# Substitutions in a nanobody designed against a sigma70 factor

The target is the RNA polymerase sigma70 factor from Bacteroidota, possibly a single domain of it.

Target sequence: MNKIIEGCQNNEQSSQRRLYELYAKRMVAVCLRYTDDYEIARDLMHDGFIKVFHCIADYRGYGSFEGWLRRIFVNLSLDYIKKRINRVDIEQVDCLSERERDDFSLTQDIDTMAIYDAIKQLPEVARTIFNMFNIDGYSIKEIGEQLNMSSEAVRSQHSRAKERLRRILMKE

Starting nanobody, numbered sequentially along the chain: QVQLVESGGGLVQAGGSLRLSCAASGFTVSEKNIYWYRQAPGKEREWVAAILRIFGLTEYADSVKGRFTISRDNAKNTVYLQMNSLKPEDTAVYYCYVYKGGKYWGQGTQVTVSA

The two are predicted to dock like this:
Amino acid sequence: MNKIIEGCQNNEQSSQRRLYELYAKRMVAVCLRYTDDYEIARDLMHDGFIKVFHCIADYRGYGSFEGWLRRIFVNLSLDYIKKRINRVDIEQVDCLSERERDDFSLTQDIDTMAIYDAIKQLPEVARTIFNMFNIDGYSIKEIGEQLNMSSEAVRSQHSRAKERLRRILMKE
Amino acid sequence: QVQLVESGGGLVQAGGSLRLSCAASGFTVSEKNIYWYRQAPGKEREWVAAILRIFGLTEYADSVKGRFTISRDNAKNTVYLQMNSLKPEDTAVYYCYVYKGGKYWGQGTQVTVSA
């Protein structure tokens, strides 16, 4: 692994190809979680490796390398999403209370496939916030900064997303 | 205006070969990822091959790997799909595809492989 990273930092095509082969499948899955559009996700993933090879000279070895990669592909997916959101007014939800946000406890018997299928059914903004907060480790403040939303709006959308997911996942 | 025009399809016996062309206009083929997809009757469109703008890296679906080769000719602004050892399962309409601020598909070219 370190040999492949060093080769990419030196612009060696063989190392760049190896890195692509090792991670492409995992990174398209990251993009697909956000876009729910296979052709878009595949294209973002392919262009994302161009960004990886430009940025890999700046990789200092802090944290995991896959974590570093994943952040790049999350950011590219968010850039795509933000362009779509900015062309359409962001939905504001002013009817939900933050006092109800701790009802969601769905950690038992959660099948990864069932969660991903339920996430697909969310509206785009709610899906994006849920992915960022629950899967990719963003704080409410960071999400608000990324999506140009108040923390209150982010919490409202997140609470809405959790309620929809609860209904989908507990439906039998 | 982005436009993609496929050609080279036809009827061929199993084991035969065909070469598909995708002539592009409105963008330079070396500056975008270009994809081949196919759609068999009654099935969803599926990815077949890609040629990437990053150093011309090529990629193939498992079902065609080793039999199909994607390439491009930058002077003619054209992408090719060389299809060898064709099987009846390869029968489909073949499309080239590019993303450039939106999705662009060609009209498709029919490939029919008889047993």

Nothing here rests on measured binding, as every structure and outcome is a computed prediction.

## 1. Tyr35Trp, Tyr97Ser and Tyr99Arg

Compared with the starting design, is this variant a gain, a loss or neutral for binding?

Prediction: A large loss. Binder Tyr35, in CDR1, originally rests against target Arg42, Asp43 and His46 and hydrogen-bonds to the last two. In CDR3, Tyr97 lies against target Glu39 and Tyr99 against Ile40. The variant cannot be placed reliably on the target. Tryptophan may crowd the site, while serine and arginine give up aromatic surfaces, but their effects cannot be separated.

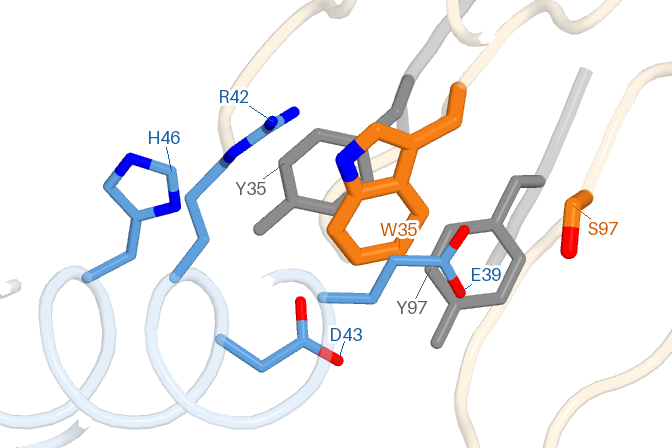
Tyr35Trp and Tyr97Ser near target Glu39, Arg42, Asp43 and His46, with old side chains gray, new ones orange and target residues blue. Dashes in these pictures mark polar contacts in a single prediction; a bond that most other predictions lack is treated as absent in the text.

## 2. Glu59Ile

Is binding preserved in the Glu59Ile variant?

Prediction: No, it is reduced. Binder Glu59, in CDR2, hydrogen-bonds to target Tyr20 and His46, lies against Tyr20 and forms a salt bridge with Arg42. Isoleucine can supply none of the polar links, which may be why this design has no dependable binding position.

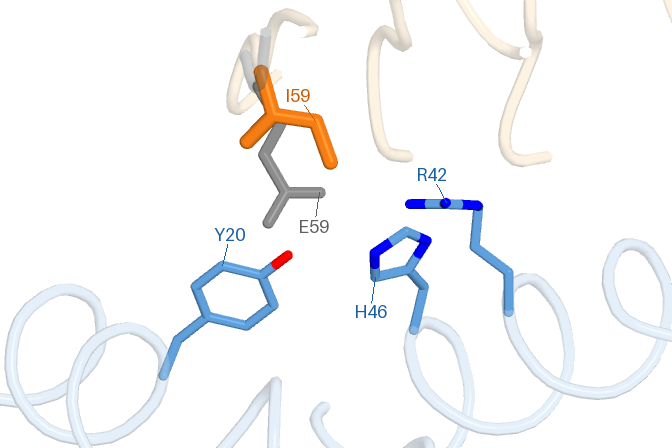
Glu59Ile with target Tyr20, Arg42 and His46.

## 3. Tyr35Phe

Does Tyr35Phe improve binding over the running best?

Prediction: No, binding declines sharply. Phenylalanine keeps the ring that meets target Arg42, Asp43 and His46, yet the complex becomes uncertain. Only the hydroxyl is removed, so its hydrogen bonds to Asp43 and His46 appear central to the interface. Losing them could also account for design 1.

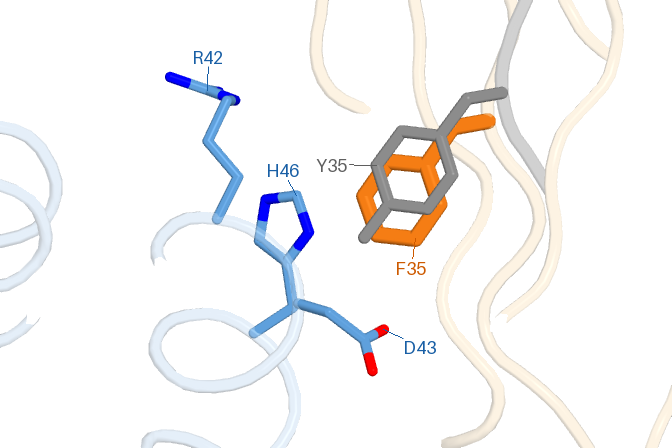
Tyr35Phe with target Arg42, Asp43 and His46.

## 4. Gly56Ile

How does Gly56Ile rate: helps, hurts or neutral?

Prediction: It helps. Neither glycine nor isoleucine at this CDR2 position makes lasting contact with the target here, and neighbouring binder Phe55 loses its contact with target Gln16. The contacts therefore do not explain the gain, although replacing a flexible glycine may steady the loop. This design becomes the running best.

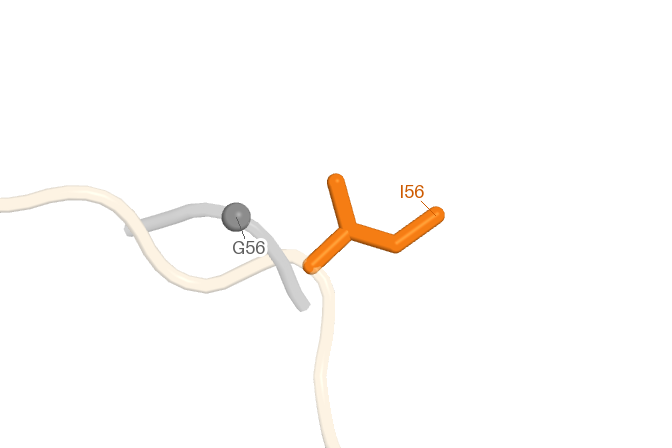
Gly56Ile, with no target residue near enough to draw.

## 5. Thr58His

How would you characterise the binding outcome of Thr58His?

Prediction: Essentially unchanged binding. This CDR2 position does not consistently reach the target with either side chain, which probably leaves room for the larger histidine without offering it a partner. The running best keeps Thr58.

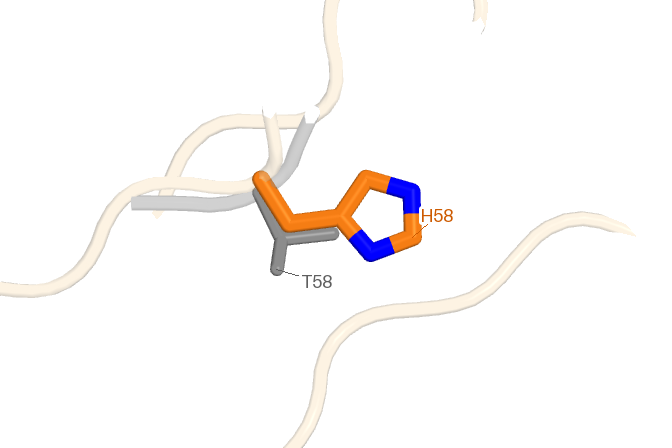
Thr58His, with no target residue within drawing range.

## 6. Asn33Arg, Arg53Lys and Lys103Ile

Should this variant be labelled a gain, a loss or neutral?

Prediction: A large loss. All the replaced residues face acidic groups on the target. Binder Asn33 in CDR1 hydrogen-bonds to Asp43 and Asp47. Arg53 in CDR2 forms a salt bridge with Asp47 and leans on Ile50. Lys103 in CDR3 pairs with Asp37 and Glu39 and rests against Ile40.

No trustworthy complex emerges for the variant. Arginine may be too long for position 33, lysine has a different bonding geometry at 53, and isoleucine removes the charge at 103. Any of these could contribute.

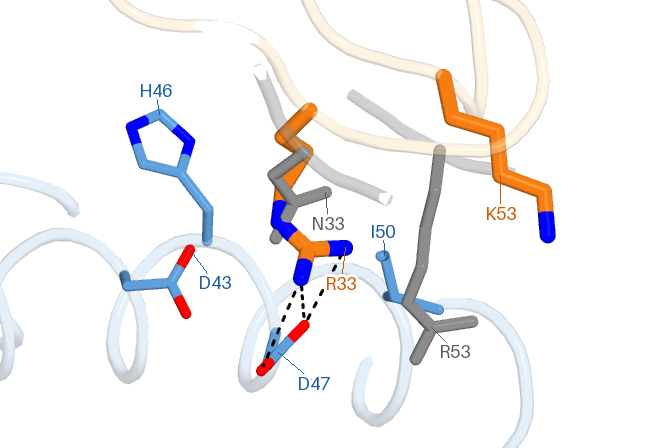
Asn33Arg and Arg53Lys with target Asp43, His46, Asp47 and Ile50.

## 7. Glu59Ile

Is binding preserved when Glu59Ile is made in the running best, which now carries Ile56?

Prediction: Yes, it is essentially preserved. In this background, binder Glu59 only lies against target Tyr20, without its earlier hydrogen bonds and salt bridge. Isoleucine makes the same contact. The contrast with design 2 suggests that a substitution's cost depends on what the old residue is doing in that particular design. Glu59 stays.

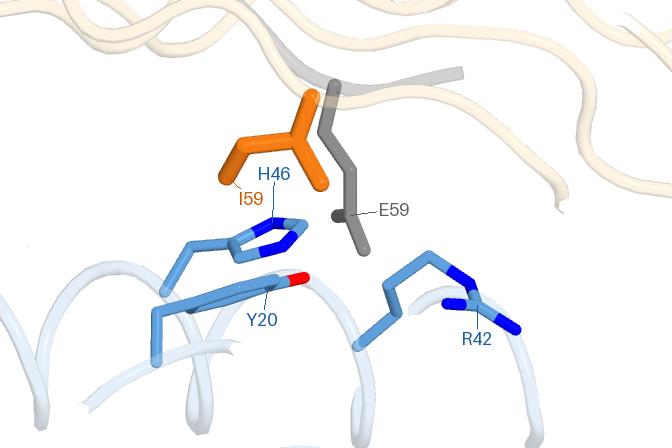
Glu59Ile with target Tyr20, Arg42 and His46.

## 8. Tyr99Gly

Could you tell me whether Tyr99Gly binds better than the running best?

Prediction: No, binding is on a par. The binder loses the ring that covers target Ile40, and glycine only grazes Asp43. Meanwhile, binder Lys103 settles more closely against target Asp37, which may compensate. The ring at 99 seems dispensable, but the substitution is not carried forward.

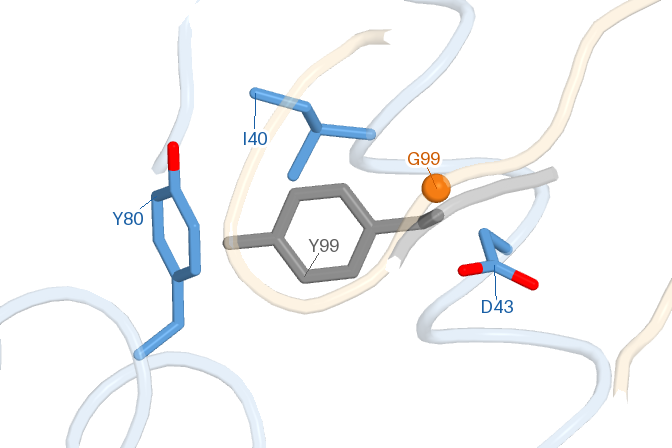
Tyr99Gly with target Ile40, Asp43 and Tyr80.

## 9. Arg53Glu, Tyr97Ile and Tyr99Lys

Does this combination help, hurt or leave binding as it is?

Prediction: It hurts badly. The substitutions remove the arginine that pairs with target Asp47 and touches Ile50, along with the rings against Glu39 and Ile40. The variant's placement is unreliable. Glutamate at 53 would put a negative charge beside Asp47, making repulsion a plausible cause, though the CDR3 substitutions may share responsibility.

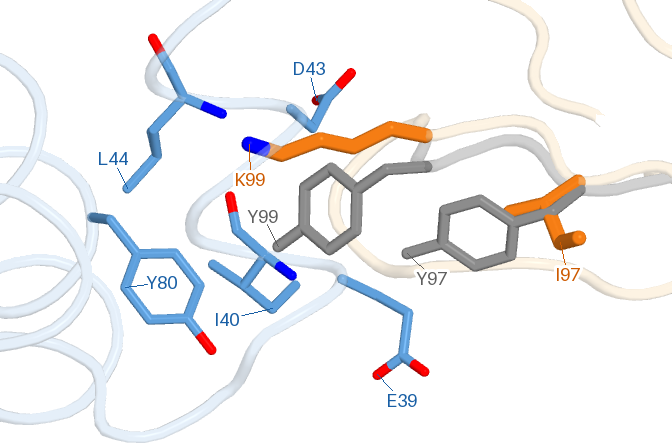
Tyr99Lys and Tyr97Ile, overlaid on the earlier design's pose, with target Glu39, Ile40, Asp43, Leu44 and Tyr80.

## 10. Asn33His, Phe55Tyr and Glu59Gln

What is the binding outcome of these substitutions together?

Prediction: Essentially unchanged binding. Binder His33 gives up asparagine's hydrogen bond to target Asp43, but bonds to Asp47, including its backbone, and rests against His46. In CDR2, Tyr55 keeps phenylalanine's contact with target Phe53 and also reaches Ile50. Gln59 stays against target Tyr20 and adds a hydrogen bond to it.

Elsewhere, binder Leu52 now meets target Tyr20, and binder Tyr99 meets target Asp43. The substitutions broadly conserve polar or aromatic character, which may explain why they are tolerated. The added contacts bring no clear advantage, and the running best stands.

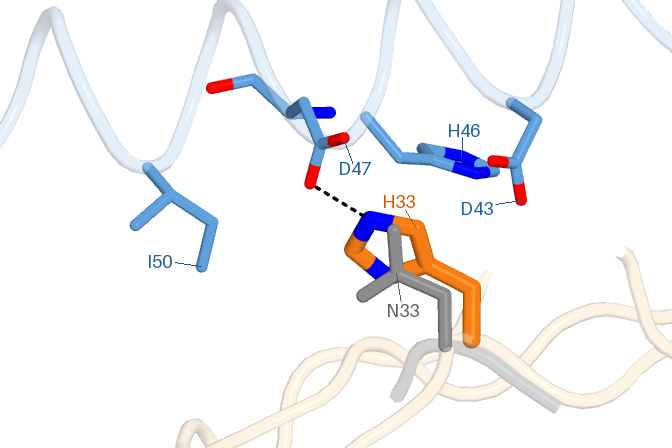
Asn33His with target Asp43, His46, Asp47 and Ile50.

## 11. Leu57Met, Thr58Pro and Glu59Ile

Is this CDR2 variant a gain, a loss or neutral?

Prediction: A gain. Binder Leu57 only brushes target Arg17, whereas the longer, flexible methionine lies against it. Pro58, like threonine, has no persistent target contact but may stiffen the backbone. Ile59 keeps the contact with target Tyr20.

Glu59Ile alone is neutral in design 7, so the benefit probably involves Met57, Pro58 or the combination. All three substitutions enter the running best.

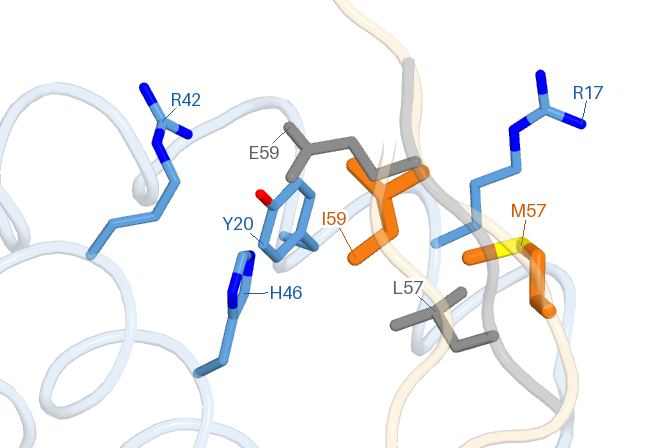
Glu59Ile and Leu57Met with target Arg17, Tyr20, Arg42 and His46.

## 12. Glu31Asp, Phe55Gly and Pro58His

Does this variant preserve binding?

Prediction: No, it is greatly reduced. Binder Glu31, in CDR1, and Pro58 make no regular contact with the target, while Phe55 sits against target Gln16 and Phe53. The variant has no well-defined position on the target. Removing the ring is the most direct change at the interface, though trading proline for histidine could also loosen CDR2.

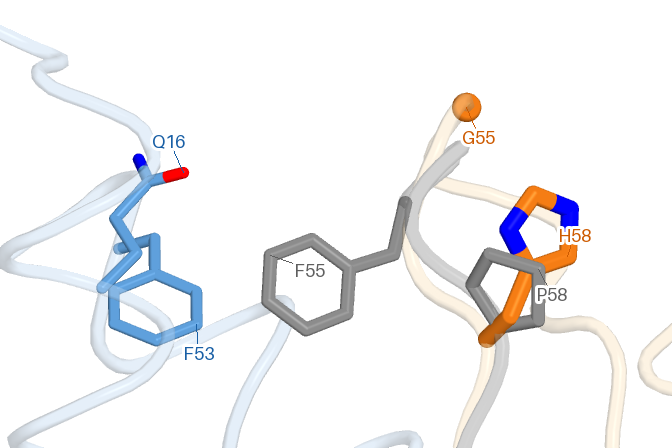
Phe55Gly and Pro58His, overlaid on the earlier design's pose, with target Gln16 and Phe53.

## 13. Phe55Gly, Pro58His and Gly102Glu

Compared with the running best, does this version show improved binding?

Prediction: No, binding declines steeply. Binder Gly102, in CDR3, has no stable target contact to lose. The ring against target Gln16 and Phe53 is again removed, and the complex is again uncertain. The substitutions shared with design 12, at 55 and 58, are the likeliest cause.

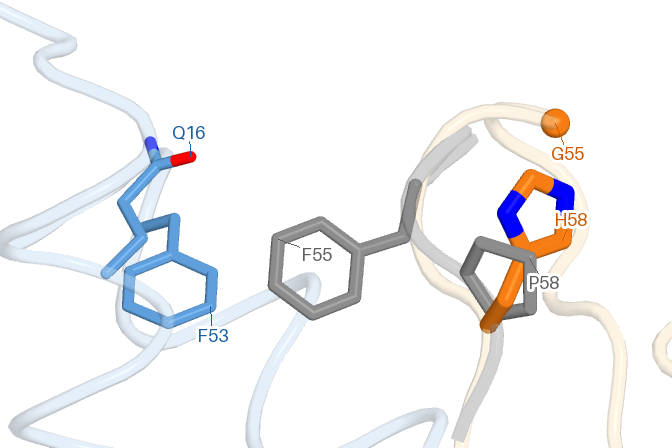
Phe55Gly and Pro58His with target Gln16 and Phe53, shown on the earlier design's pose.

## 14. Asn33Ser, Phe55Trp and Ile59Leu

How do these substitutions rate: helpful, harmful or neutral?

Prediction: Very harmful. In the running best, Asn33 bonds to target Asp43 and Asp47, Phe55 meets Gln16 and Phe53, and Ile59 meets Tyr20. Although each replacement is chemically similar, no credible binding arrangement results. Serine may be too short to reach both aspartates, tryptophan too bulky, or leucine differently shaped from what the site needs. This design cannot distinguish among those explanations.

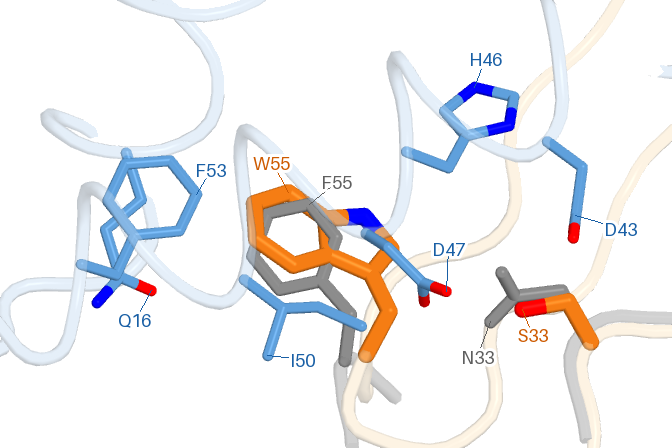
Phe55Trp and Asn33Ser, overlaid on the earlier design's pose, with target Gln16, Asp43, His46, Asp47, Ile50 and Phe53.

## 15. Glu31Asp, Ile54Thr and Gly102Glu

How would you characterise binding in this variant?

Prediction: Improved binding. Binder Thr54, in CDR2, is smaller and more polar than isoleucine but is also branched, and it keeps the contact with target Ile50. Positions 31 and 102 have no sustained target contact before or after. The contacts do not account for the gain, and no single substitution can be credited. All three pass into the running best.

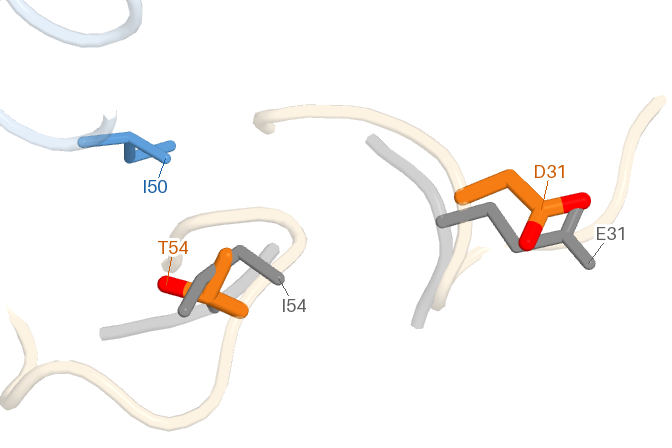
Ile54Thr and Glu31Asp with target Ile50.

## 16. Phe55Gly

On its own, is Phe55Gly a gain, a loss or neutral?

Prediction: A large loss. Binder Phe55 now only skims target Gln13, yet the glycine variant cannot be positioned with confidence. So slight a contact does not explain the result. Phenylalanine may support the shape of CDR2, which glycine would make more flexible. The same substitution could well underlie the losses in designs 12 and 13.

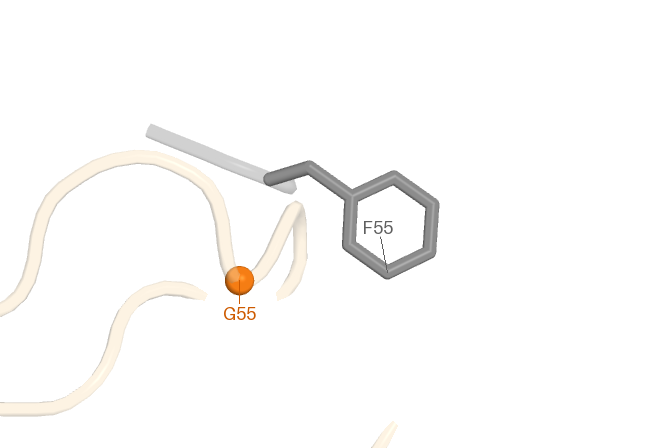
Phe55Gly, overlaid on the earlier design's pose, with no target residue near enough to draw.

## What does this target want from a binder?

The best design overall is design 15, carrying Glu31Asp, Ile54Thr, Gly56Ile, Leu57Met, Thr58Pro, Glu59Ile and Gly102Glu. It is predicted to be far better than the start, with moderate confidence in its interface.

Final sequence: QVQLVESGGGLVQAGGSLRLSCAASGFTVSDKNIYWYRQAPGKEREWVAAILRTFIMPIYADSVKGRFTISRDNAKNTVYLQMNSLKPEDTAVYYCYVYKGEKYWGQGTQVTVSA

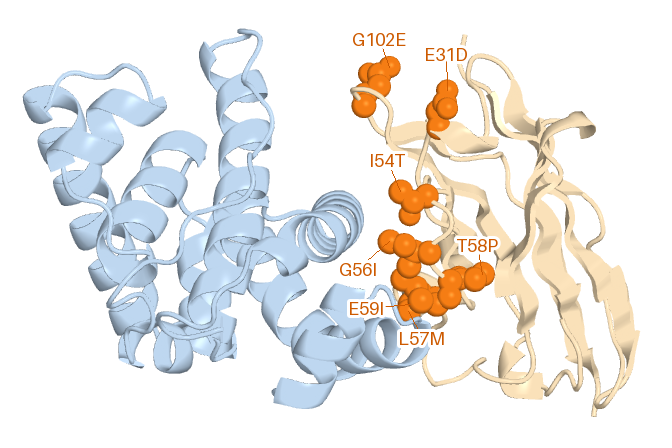
The final complex, with the target pale blue, the binder pale orange and side chains that differ from the start as orange spheres.

The predictions favor hydrogen-bond donors and positive charges facing the target's acidic helical surface. Binder Tyr35 has the clearest support, with its hydroxyl bonding to target Asp43 and His46. Binder Asn33 bonds to Asp43 and Asp47, and histidine is tolerated there in one combination. Binder Arg53 pairs with Asp47, and Lys103 with Asp37 and Glu39, though neither is tested alone.

Around these polar links, the modelled interface uses aromatic and largely nonpolar side chains. Binder Tyr97 and framework Tyr37 and Trp105 surround target Glu39, while framework Trp47 lies against Arg42. In CDR2, Leu52, Thr54 and Ile56 gather around target Ile50, with Ile56 now also reaching Phe53. Binder Met57 meets target Arg17, and Ile59 meets Tyr20. Position 55 appears to suit phenylalanine or tyrosine, whereas position 99 can do without its ring.

The predictions argue against removing the Tyr35 hydroxyl, placing glycine at 55, or replacing Glu59 with isoleucine while it still makes polar links. Less directly, they discourage disturbing the positive charges at 53 and 103. Every predicted gain includes a CDR2 substitution and leaves the polar contacts of binder residues 33, 35, 53 and 103 in place.